# Side-chain swaps in a minibinder against a NadR/Ttd14 AAA domain protein

The target is a NadR/Ttd14 AAA domain-containing protein from Phenylobacterium.

Target sequence: MTSSPRPRPDAASGGYALPTKSNFFVVTGGPGVGKTTLLAELARRGQLTVAENARAVIAEQTAAGGDGVPWRDNRRFCDLTTARDIADFDRLSDETRPVFFDRGIIDVWGANGTPPSDALREAVRTRRYNHTVFVLPPWREIYGTDAERRQTWDEAQATFPRILTMLRETGYASLIVPAGDVPTRAAFVLERAAQVSTNAFSSTKSPGDAIDPST

Starting binder sequence: MTEDERIEVEIKRLQGKYSRLRDAHHRGDPPPMDPMDLFMEMEELAEQAKNPALRARVDDLIEALIPLFTH

Here is the predicted structure of the unmutated complex.
């Protein structure tokens, strides 16, 4: 096998999937689950991380007087976010080290009850992260008992099933990051990322299995 | 008051604004303030929070605001 997947001859099908970026790991979760702290720890340990785009889109729309925010024009918000997520994916296409994405293209899927755009459907189909997605579930302990923190807990509980549905619909497996302190959670993520990358590499198909054409 | 104590006071104030916005939204009422204004206050506070634990709490509040309008 050369350095690329072997193409199949094809005139009509157009159904071939692009190669999976097995070094691209999505990390996702609802509010208050410790995702930001975990991503910061991974970066402190020298890992490549990519910031989420939804918050940046809102900040830019706010500054420009635009309507592309969830509470005004959610479709435009999703389109803008999708475009940035695609750009981040494509910008790193030559990277071979592990990359941990703070959410990804797939996190826009079904967001705010908005049907996926054609661009999002195409991006999800053709730009494939590692099959294993790290999911941080809500912990009751991090939300405390005061009324204001309880409201964040309620939102996190509502968000978690939607994340699992999104992963199922986009064809990814969830791997729940267990409760624990930040160093333990970071070690878990790194160990599992190394395991799935090694297993995928070890199970690379034999030369006789033509899966997709390459360019 | 220490910088961290000031940030904690501001977190509680913005949590209160978030709670009022969320409650009005769930009732189907007009928002009591512009969600863009609340978002910008939260972003400014996040920039000020040098303590990582406090920064994470502000980031979590921002992340709760964003999907609020998905229901």
């Amino acid at each position: 096998m050369t350095s690329s997947p072997r193409p199949r001859p094809d005139a009509a099908s157009g159904g071939y999937a692009l190669p999976t970026k097995s070094n691209f790991f999505v990390v996702t979760g609802g509010p208050g689950v410790g995702k930001t702290t975990l991503l910061a720890e991974l970066a402190r340990r020298g890992q490549l991380t990519v910031a989420e785009n939804a918050r940046a889109v809102i900040a830019e729309q706010t500054a420009a007087g635009g309507d592309g925010v969830p509470w005004r024009d959610n479709r435009r918000f999703c389109d803008l976010t999708t475009a940035r997520d695609i750009a981040d994916f494509d910008r790193l296409s030559d990277e071979t080290r592990p990359v941990f994405f703070d959410r990804g293209i797939i996190d826009v899927w079904g967001a705010n009850g908005t049907p996926p755009s054609d661009a999002l459907r195409e991006a999800v189909r053709t730009r494939r992260y590692n099959h294993t997605v790290f999911v941080l579930p809500p912990w009751r302990e991090i939300y405390g008992t005061d009324a204001e923190r309880r409201q964040t807990w309620d939102e996190a509980q509502a968000t978690f099933p939607r994340i699992l549905t999104m992963l199922r619909e986009t064809g990814y497996a969830s791997l729940i990051v267990p409760a624990g302190d930040v160093p333990t959670r970071a070690a878990f993520v790194l160990e599992r990322a190394a395991q799935v990358s090694t297993n995928a590499f070890s199970s690379t198909k034999s030369p006789g299995d033509a899966i997709d054409p390459s360019t | 008051m220490t910088e961290d104590e000031r940030i904690e006071v501001e977190i509680k104030r913005l949590q209160g604004k978030y709670s009022r916005l969320r409650d009005a939204h769930h009732r189907g009422d007009p928002p009591p303030m512009d969600p863009m204004d609340l978002f910008m206050e939260m972003e400014e506070l996040a920039e000020q929070a040098k303590n990582p634990a406090l920064r994470a709490r502000v980031d979590d509040l921002i992340e709760a605001l964003i999907p609020l309008f998905t229901h």

All structures and binding outcomes described here are computational predictions, and none has been measured.

## 1. I66→V

Swapping I66→V in the binder's third helix leaves predicted binding about the same. Isoleucine rests against target R55 and I58, whereas valine, one carbon smaller, meets target P70 instead. One nonpolar contact may make up for the others. The starting design remains the running best.

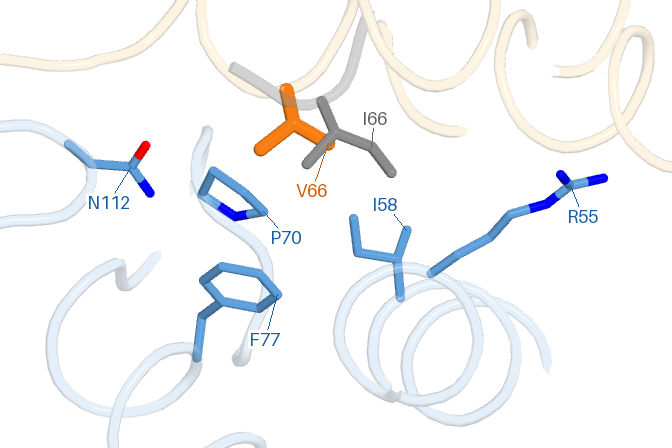
I66→V near target R55, I58 and P70, with the old side chain in gray, the new one in orange and target residues in blue. These views use one predicted model apiece and draw its polar contacts as dashes; the text goes by what most predictions agree on, which may be fewer bonds.

## 2. M36→D

In the binder's second helix, M36→D brings a predicted gain. Methionine lies across target T62, V69, W71 and R72. Aspartate keeps the T62 contact, accepts a hydrogen bond from W71 and forms a salt bridge with R72.

Tryptophan is mostly hydrophobic, but its ring NH can donate a hydrogen bond, and giving it a partner plausibly helps. This variant becomes the running best.

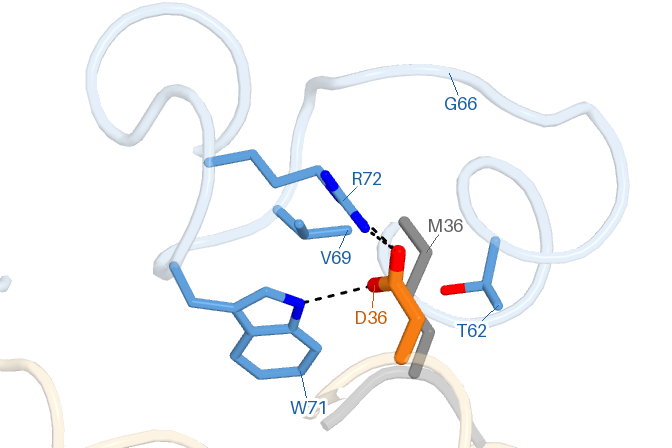
M36→D among target T62, V69, W71 and R72.

## 3. P35→A

Next door in the same helix, P35→A makes no appreciable difference to predicted binding. Alanine sits against target W71 just as proline does, so the proline ring seems unnecessary for this contact. Elsewhere, binder R22 loses a salt bridge to target D154. The running best keeps P35.

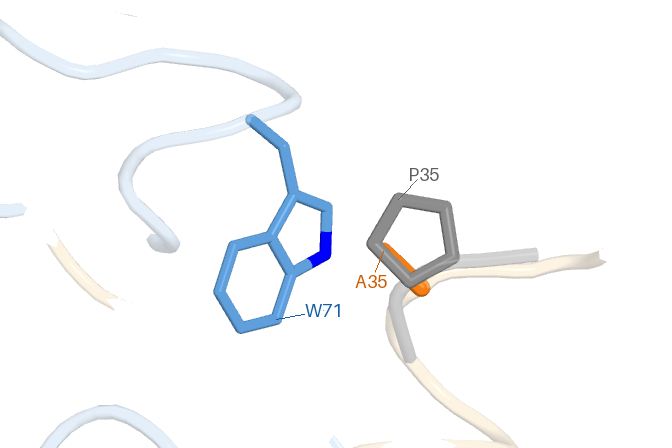
P35→A beside target W71.

## 4. D60→N

The variant with D60→N, in the third helix, is predicted to bind about as well as the running best. Aspartate nestles against target G32 and hydrogen-bonds to its backbone, while neutral asparagine only grazes P31 and G32.

Meanwhile, binder Y18 and R57 gain contacts with target Q151 and G144, respectively, and binder R22 loses its bridge to target D154. These shifts may cancel out. D60 stays.

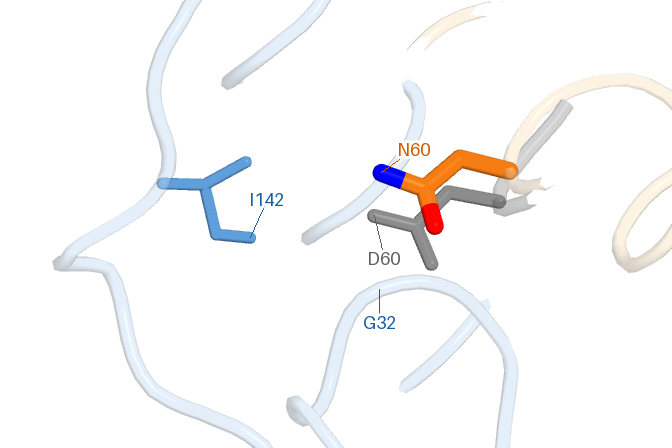
D60→N with target G32 and I142.

## 5. F39→I

F39→I, in the second helix, produces a large predicted loss. The phenylalanine ring spans target R55, I58, A59 and W71, but isoleucine reaches only I58 and W71. Binder L65 also loses contact with target W71, and binder R22 its bridge to target D154, although binder E63 gains a bridge to target K35.

Both side chains are hydrophobic, so size and shape probably matter here: a short, branched group cannot cover the same surface as a broad, flat ring. F39 is retained.

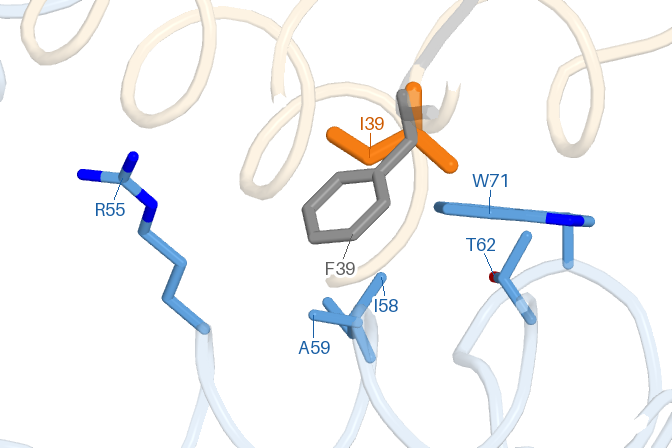
F39→I amid target R55, I58, A59 and W71.

## 6. D36→S

Back at binder position 36, D36→S yields a better predicted binder. Serine keeps the hydrogen bond to target W71 but gives up the T62 contact and the R72 salt bridge. Binder E43 and I66 also stop pressing against target R55.

The salt bridge is therefore dispensable. Aspartate and serine both outdo methionine and both bond to W71, which suggests that a small polar partner for the tryptophan is what counts. Serine's advantage may be that a neutral hydroxyl is easier to strip of water than a carboxylate. The running best now carries S36.

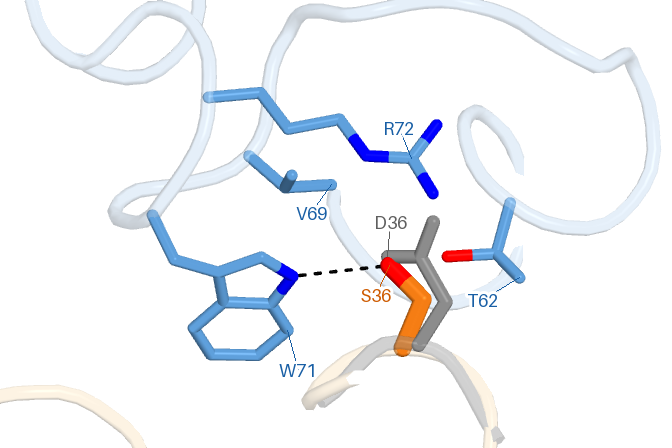
D36→S near target T62, V69, W71 and R72.

## 7. E63→D

Shortening a third-helix acid with E63→D has essentially no effect on predicted binding. Either residue touches target P31 and forms a salt bridge with target R103. Aspartate also avoids glutamate's close approach to the negative charge of target E52, but this brings no evident benefit. E63 remains.

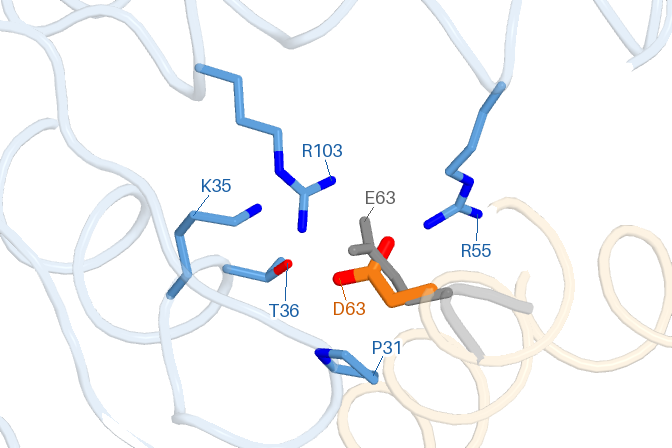
E63→D with target P31, K35 and R103.

## 8. A64→K

With A64→K, also in the third helix, the variant is neither a better nor a poorer predicted binder. Lysine preserves alanine's contacts with target P31 and E155 and extends to T152, where it forms a hydrogen bond. There seems to be room for a long side chain, though the cost of holding it still may offset the new bond. The swap is not kept.

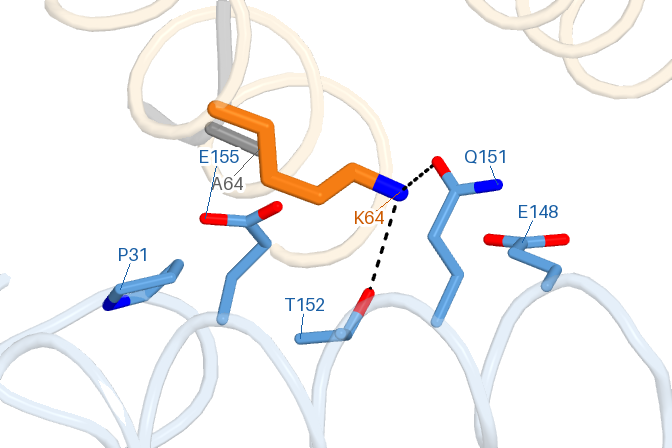
A64→K alongside target P31, T152 and E155.

## 9. Q15→N

In the binder's first helix, Q15→N leaves the prediction level. The shorter amide still leans on target E148. Binder I11 and L61 also come into contact with E148, and binder R57 pairs with target D146, so a busier interface need not be a better one. Q15 stays.

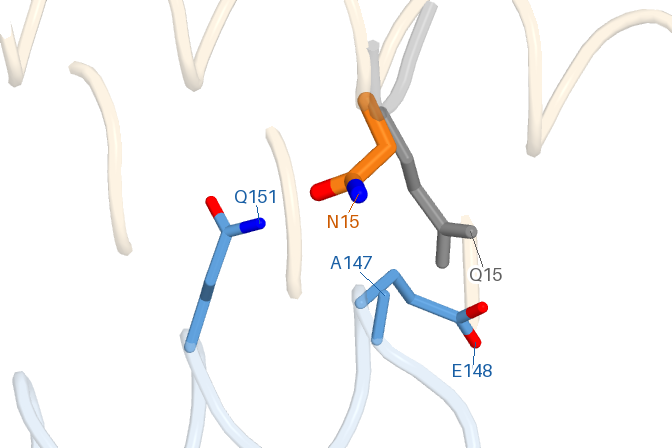
Q15→N near target A147, E148 and Q151.

## 10. Q15→D

Placing a charge at the same site, Q15→D, gives no clear predicted gain or loss. Aspartate stays against target E148 and hydrogen-bonds to target Q151. Binder R22 bonds to Q151 too, and binder I11 meets E148. Setting one acid beside another might offset these additions, or the site may simply be permissive. The running best is unchanged.

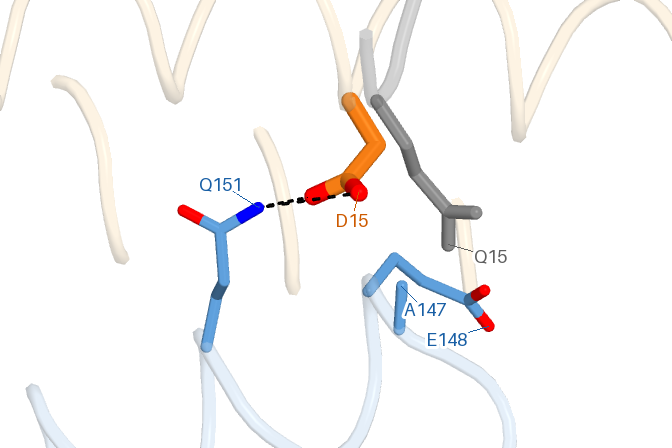
Q15→D beside target A147, E148 and Q151.

## 11. R22→S

Further along the first helix, R22→S is neutral for predicted binding. Arginine only brushes target Q151 in the running best, and serine does likewise. Removing a long, charged side chain probably costs little when it is so loosely engaged. The swap is not carried forward.

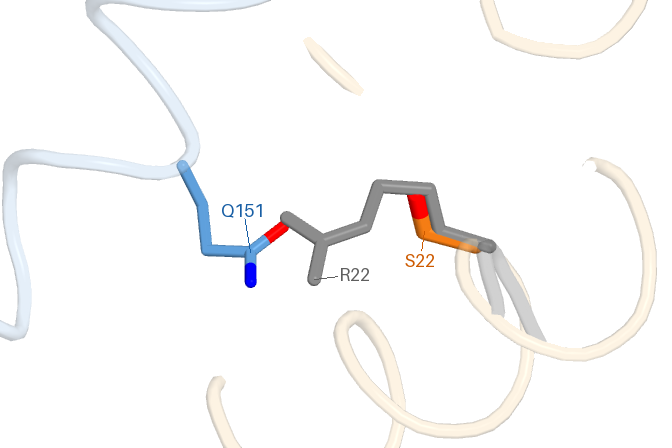
R22→S next to target Q151.

## 12. D59→Q

The third-helix swap D59→Q makes a poorer predicted binder. Aspartate forms a salt bridge with target R55, whereas glutamine makes only glancing contact with target T36 and R55. An amide can form hydrogen bonds but cannot balance arginine's positive charge, so the missing ion pair is the likely cause. The running best keeps D59.

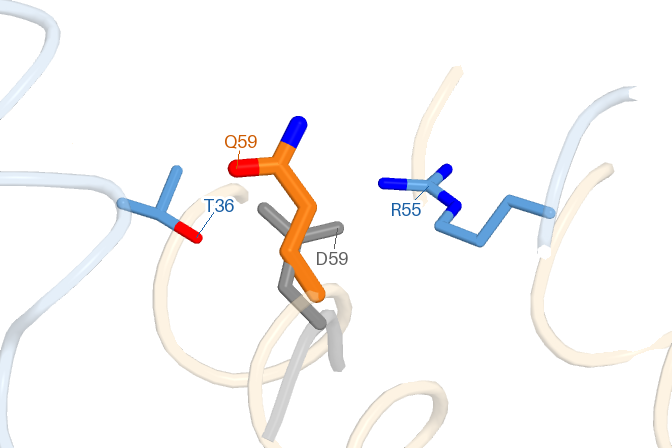
D59→Q with target T36 and R55.

## 13. R22→Y

Predicted binding holds steady when R22→Y puts an aromatic ring on the first helix. Where arginine hardly reaches target Q151, tyrosine lies against it and hydrogen-bonds to target D154. Binder D23 adds a bond to Q151 as well. The contacts do not explain why no gain follows. R22 stays.

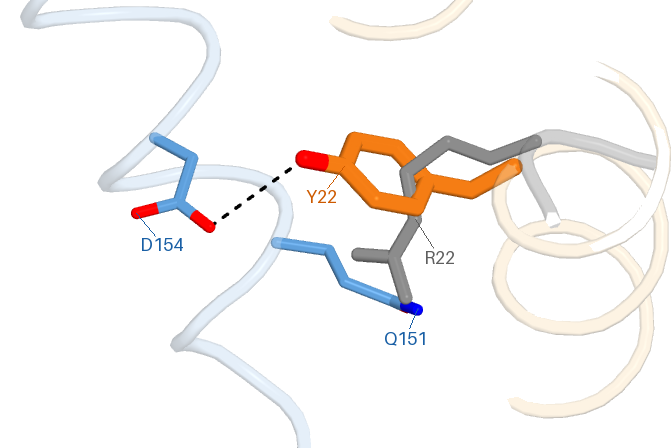
R22→Y near target Q151 and D154.

## 14. H71→D

At the binder's C-terminal end, H71→D gives a comparable predicted binder. Histidine hydrogen-bonds to target R162, while aspartate, despite its complementary charge, finds no lasting partner. Binder M40 gains contact with target A59, and binder D60 and A64 loosen from target G32 and P31, respectively. Chain ends are often mobile, which may limit the value of a bond made there. H71 is kept.

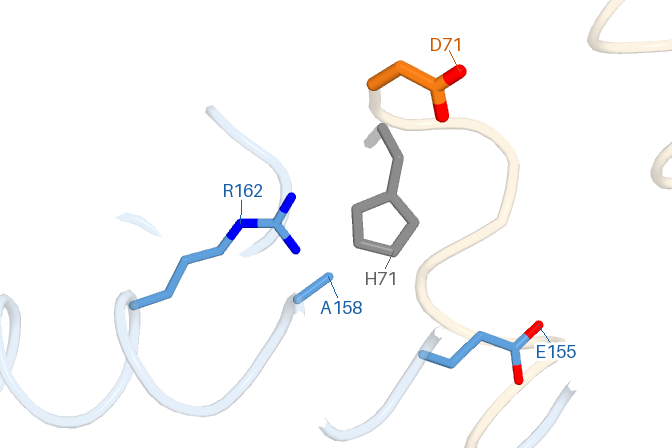
H71→D with target E155, A158 and R162.

## 15. P67→S

Late in the third helix, P67→S results in a predicted gain. Proline only skims target N112 and E155, whereas serine settles against target P31 and hydrogen-bonds to T159. Nearby, binder I66 regains contact with target R55. The backbones of binder F69 and T70 now hydrogen-bond with target N112, in T70's case replacing a packing contact with a backbone-to-backbone bond.

Proline restricts the backbone and lacks the NH used in helical hydrogen bonding. Removing it may let the helix end fit the target more closely, though this variant cannot separate that effect from the new hydroxyl's. S67 joins S36 in the running best.

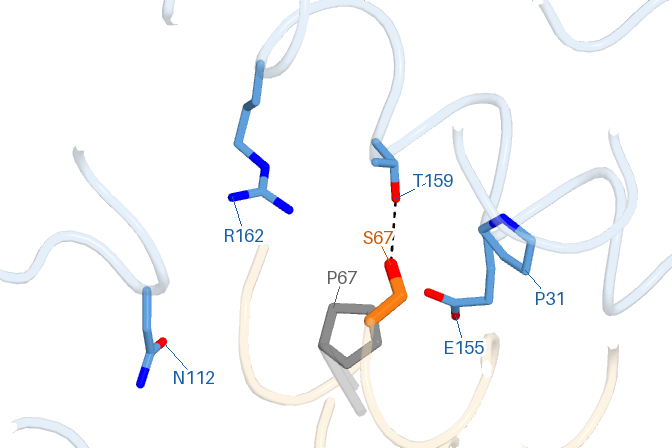
P67→S among target P31, N112, E155 and T159.

## 16. H71→N

On this new background, the terminal swap H71→N leaves predicted binding much as it is. Histidine rests on target R162, with a backbone hydrogen bond linking them. Asparagine instead touches and bonds to target T159, while binder R22 gains a salt bridge to target E155. The trade appears even, and the swap is set aside.

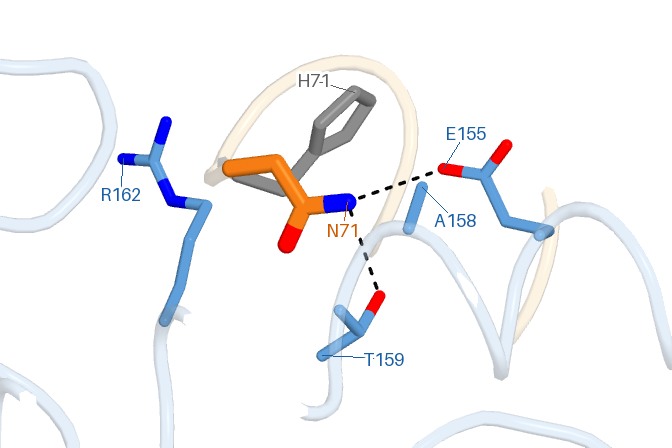
H71→N near target E155, T159 and R162.

## 17. H26→Y

H26→Y, in the first helix, brings no real change in predicted binding. Histidine sits at the fringe of target E155, and tyrosine is similarly marginal to E155 and A158, so neither ring seems to contribute much. Binder R22 gains a bridge to target E155, while binder Q15 loses its bond to target Q151 and binder H71 its packing against target R162. H26 remains.

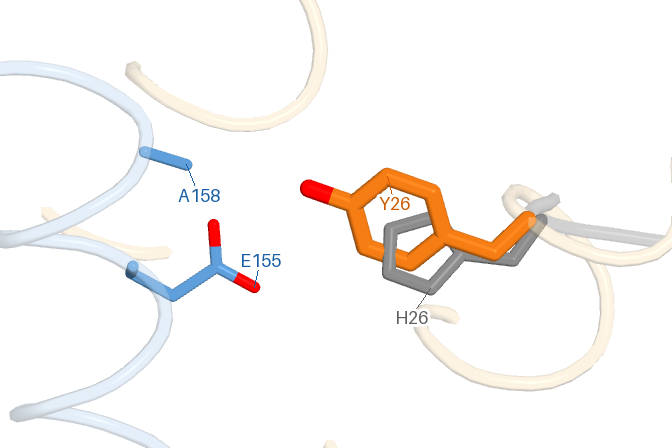
H26→Y beside target E155 and A158.

## 18. H71→Q

The variant ending in H71→Q is predicted to bind on a par with the running best. Glutamine trades histidine's hold on target R162 for faint contacts with target N112, T159 and R162, and binder R22 eases away from target Q151. As with aspartate and asparagine, the terminal side chain appears to matter little. The swap is not adopted.

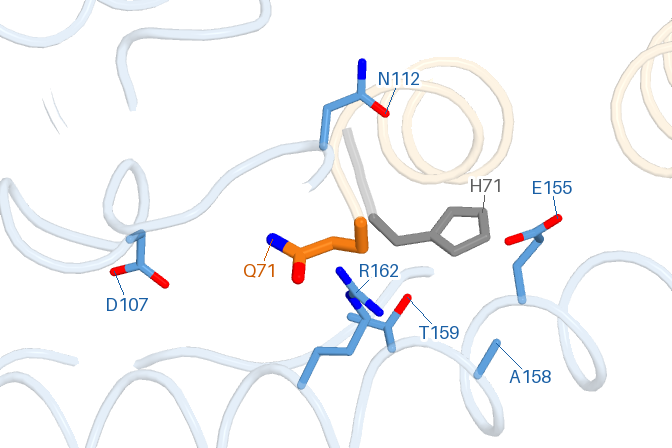
H71→Q with target N112, T159 and R162.

## The overall best design

The best design is variant 15, which differs from the start by M36→S and P67→S. It is a far better predicted binder than the starting design, and its interface is modelled with confidence.

Final binder sequence: MTEDERIEVEIKRLQGKYSRLRDAHHRGDPPPMDPSDLFMEMEELAEQAKNPALRARVDDLIEALISLFTH

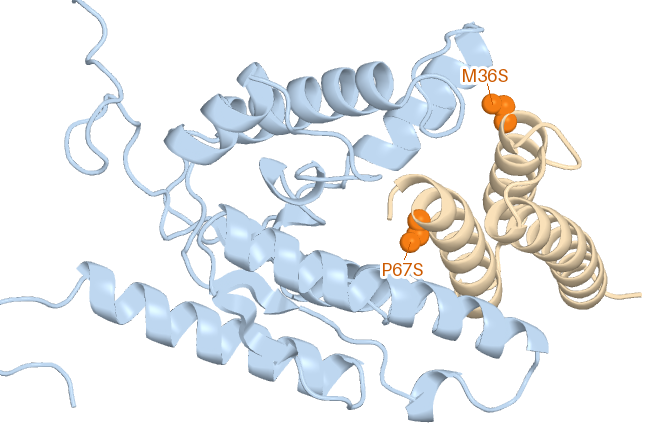
The whole final complex, with the target in pale blue, the binder in pale orange and the side chains changed by M36→S and P67→S as orange spheres.

## What this target wants from a binder

The predictions favor an interface carried by the binder's second and third helices. At binder position 39, they prefer a broad aromatic ring spanning target R55, I58, A59 and W71. At position 59, they prefer an acid paired with target R55. Small polar residues are favored at 36 and 67, where serines hydrogen-bond to target W71 and T159.

Around these positions, binder P35, L65 and F69 surround target W71, binder I62 and I66 lie against target R55, and binder E43 and E63 form salt bridges with target R55 and R103, respectively. Conservative swaps are tolerated at 35, 63 and 66, while the others are untested.

The predictions disfavor isoleucine at binder position 39 and glutamine at 59, as well as keeping methionine at 36 or proline at 67. The swaps tried at 15, 22, 26, 60, 64 and 71 make little predicted difference, even when they add hydrogen bonds or salt bridges.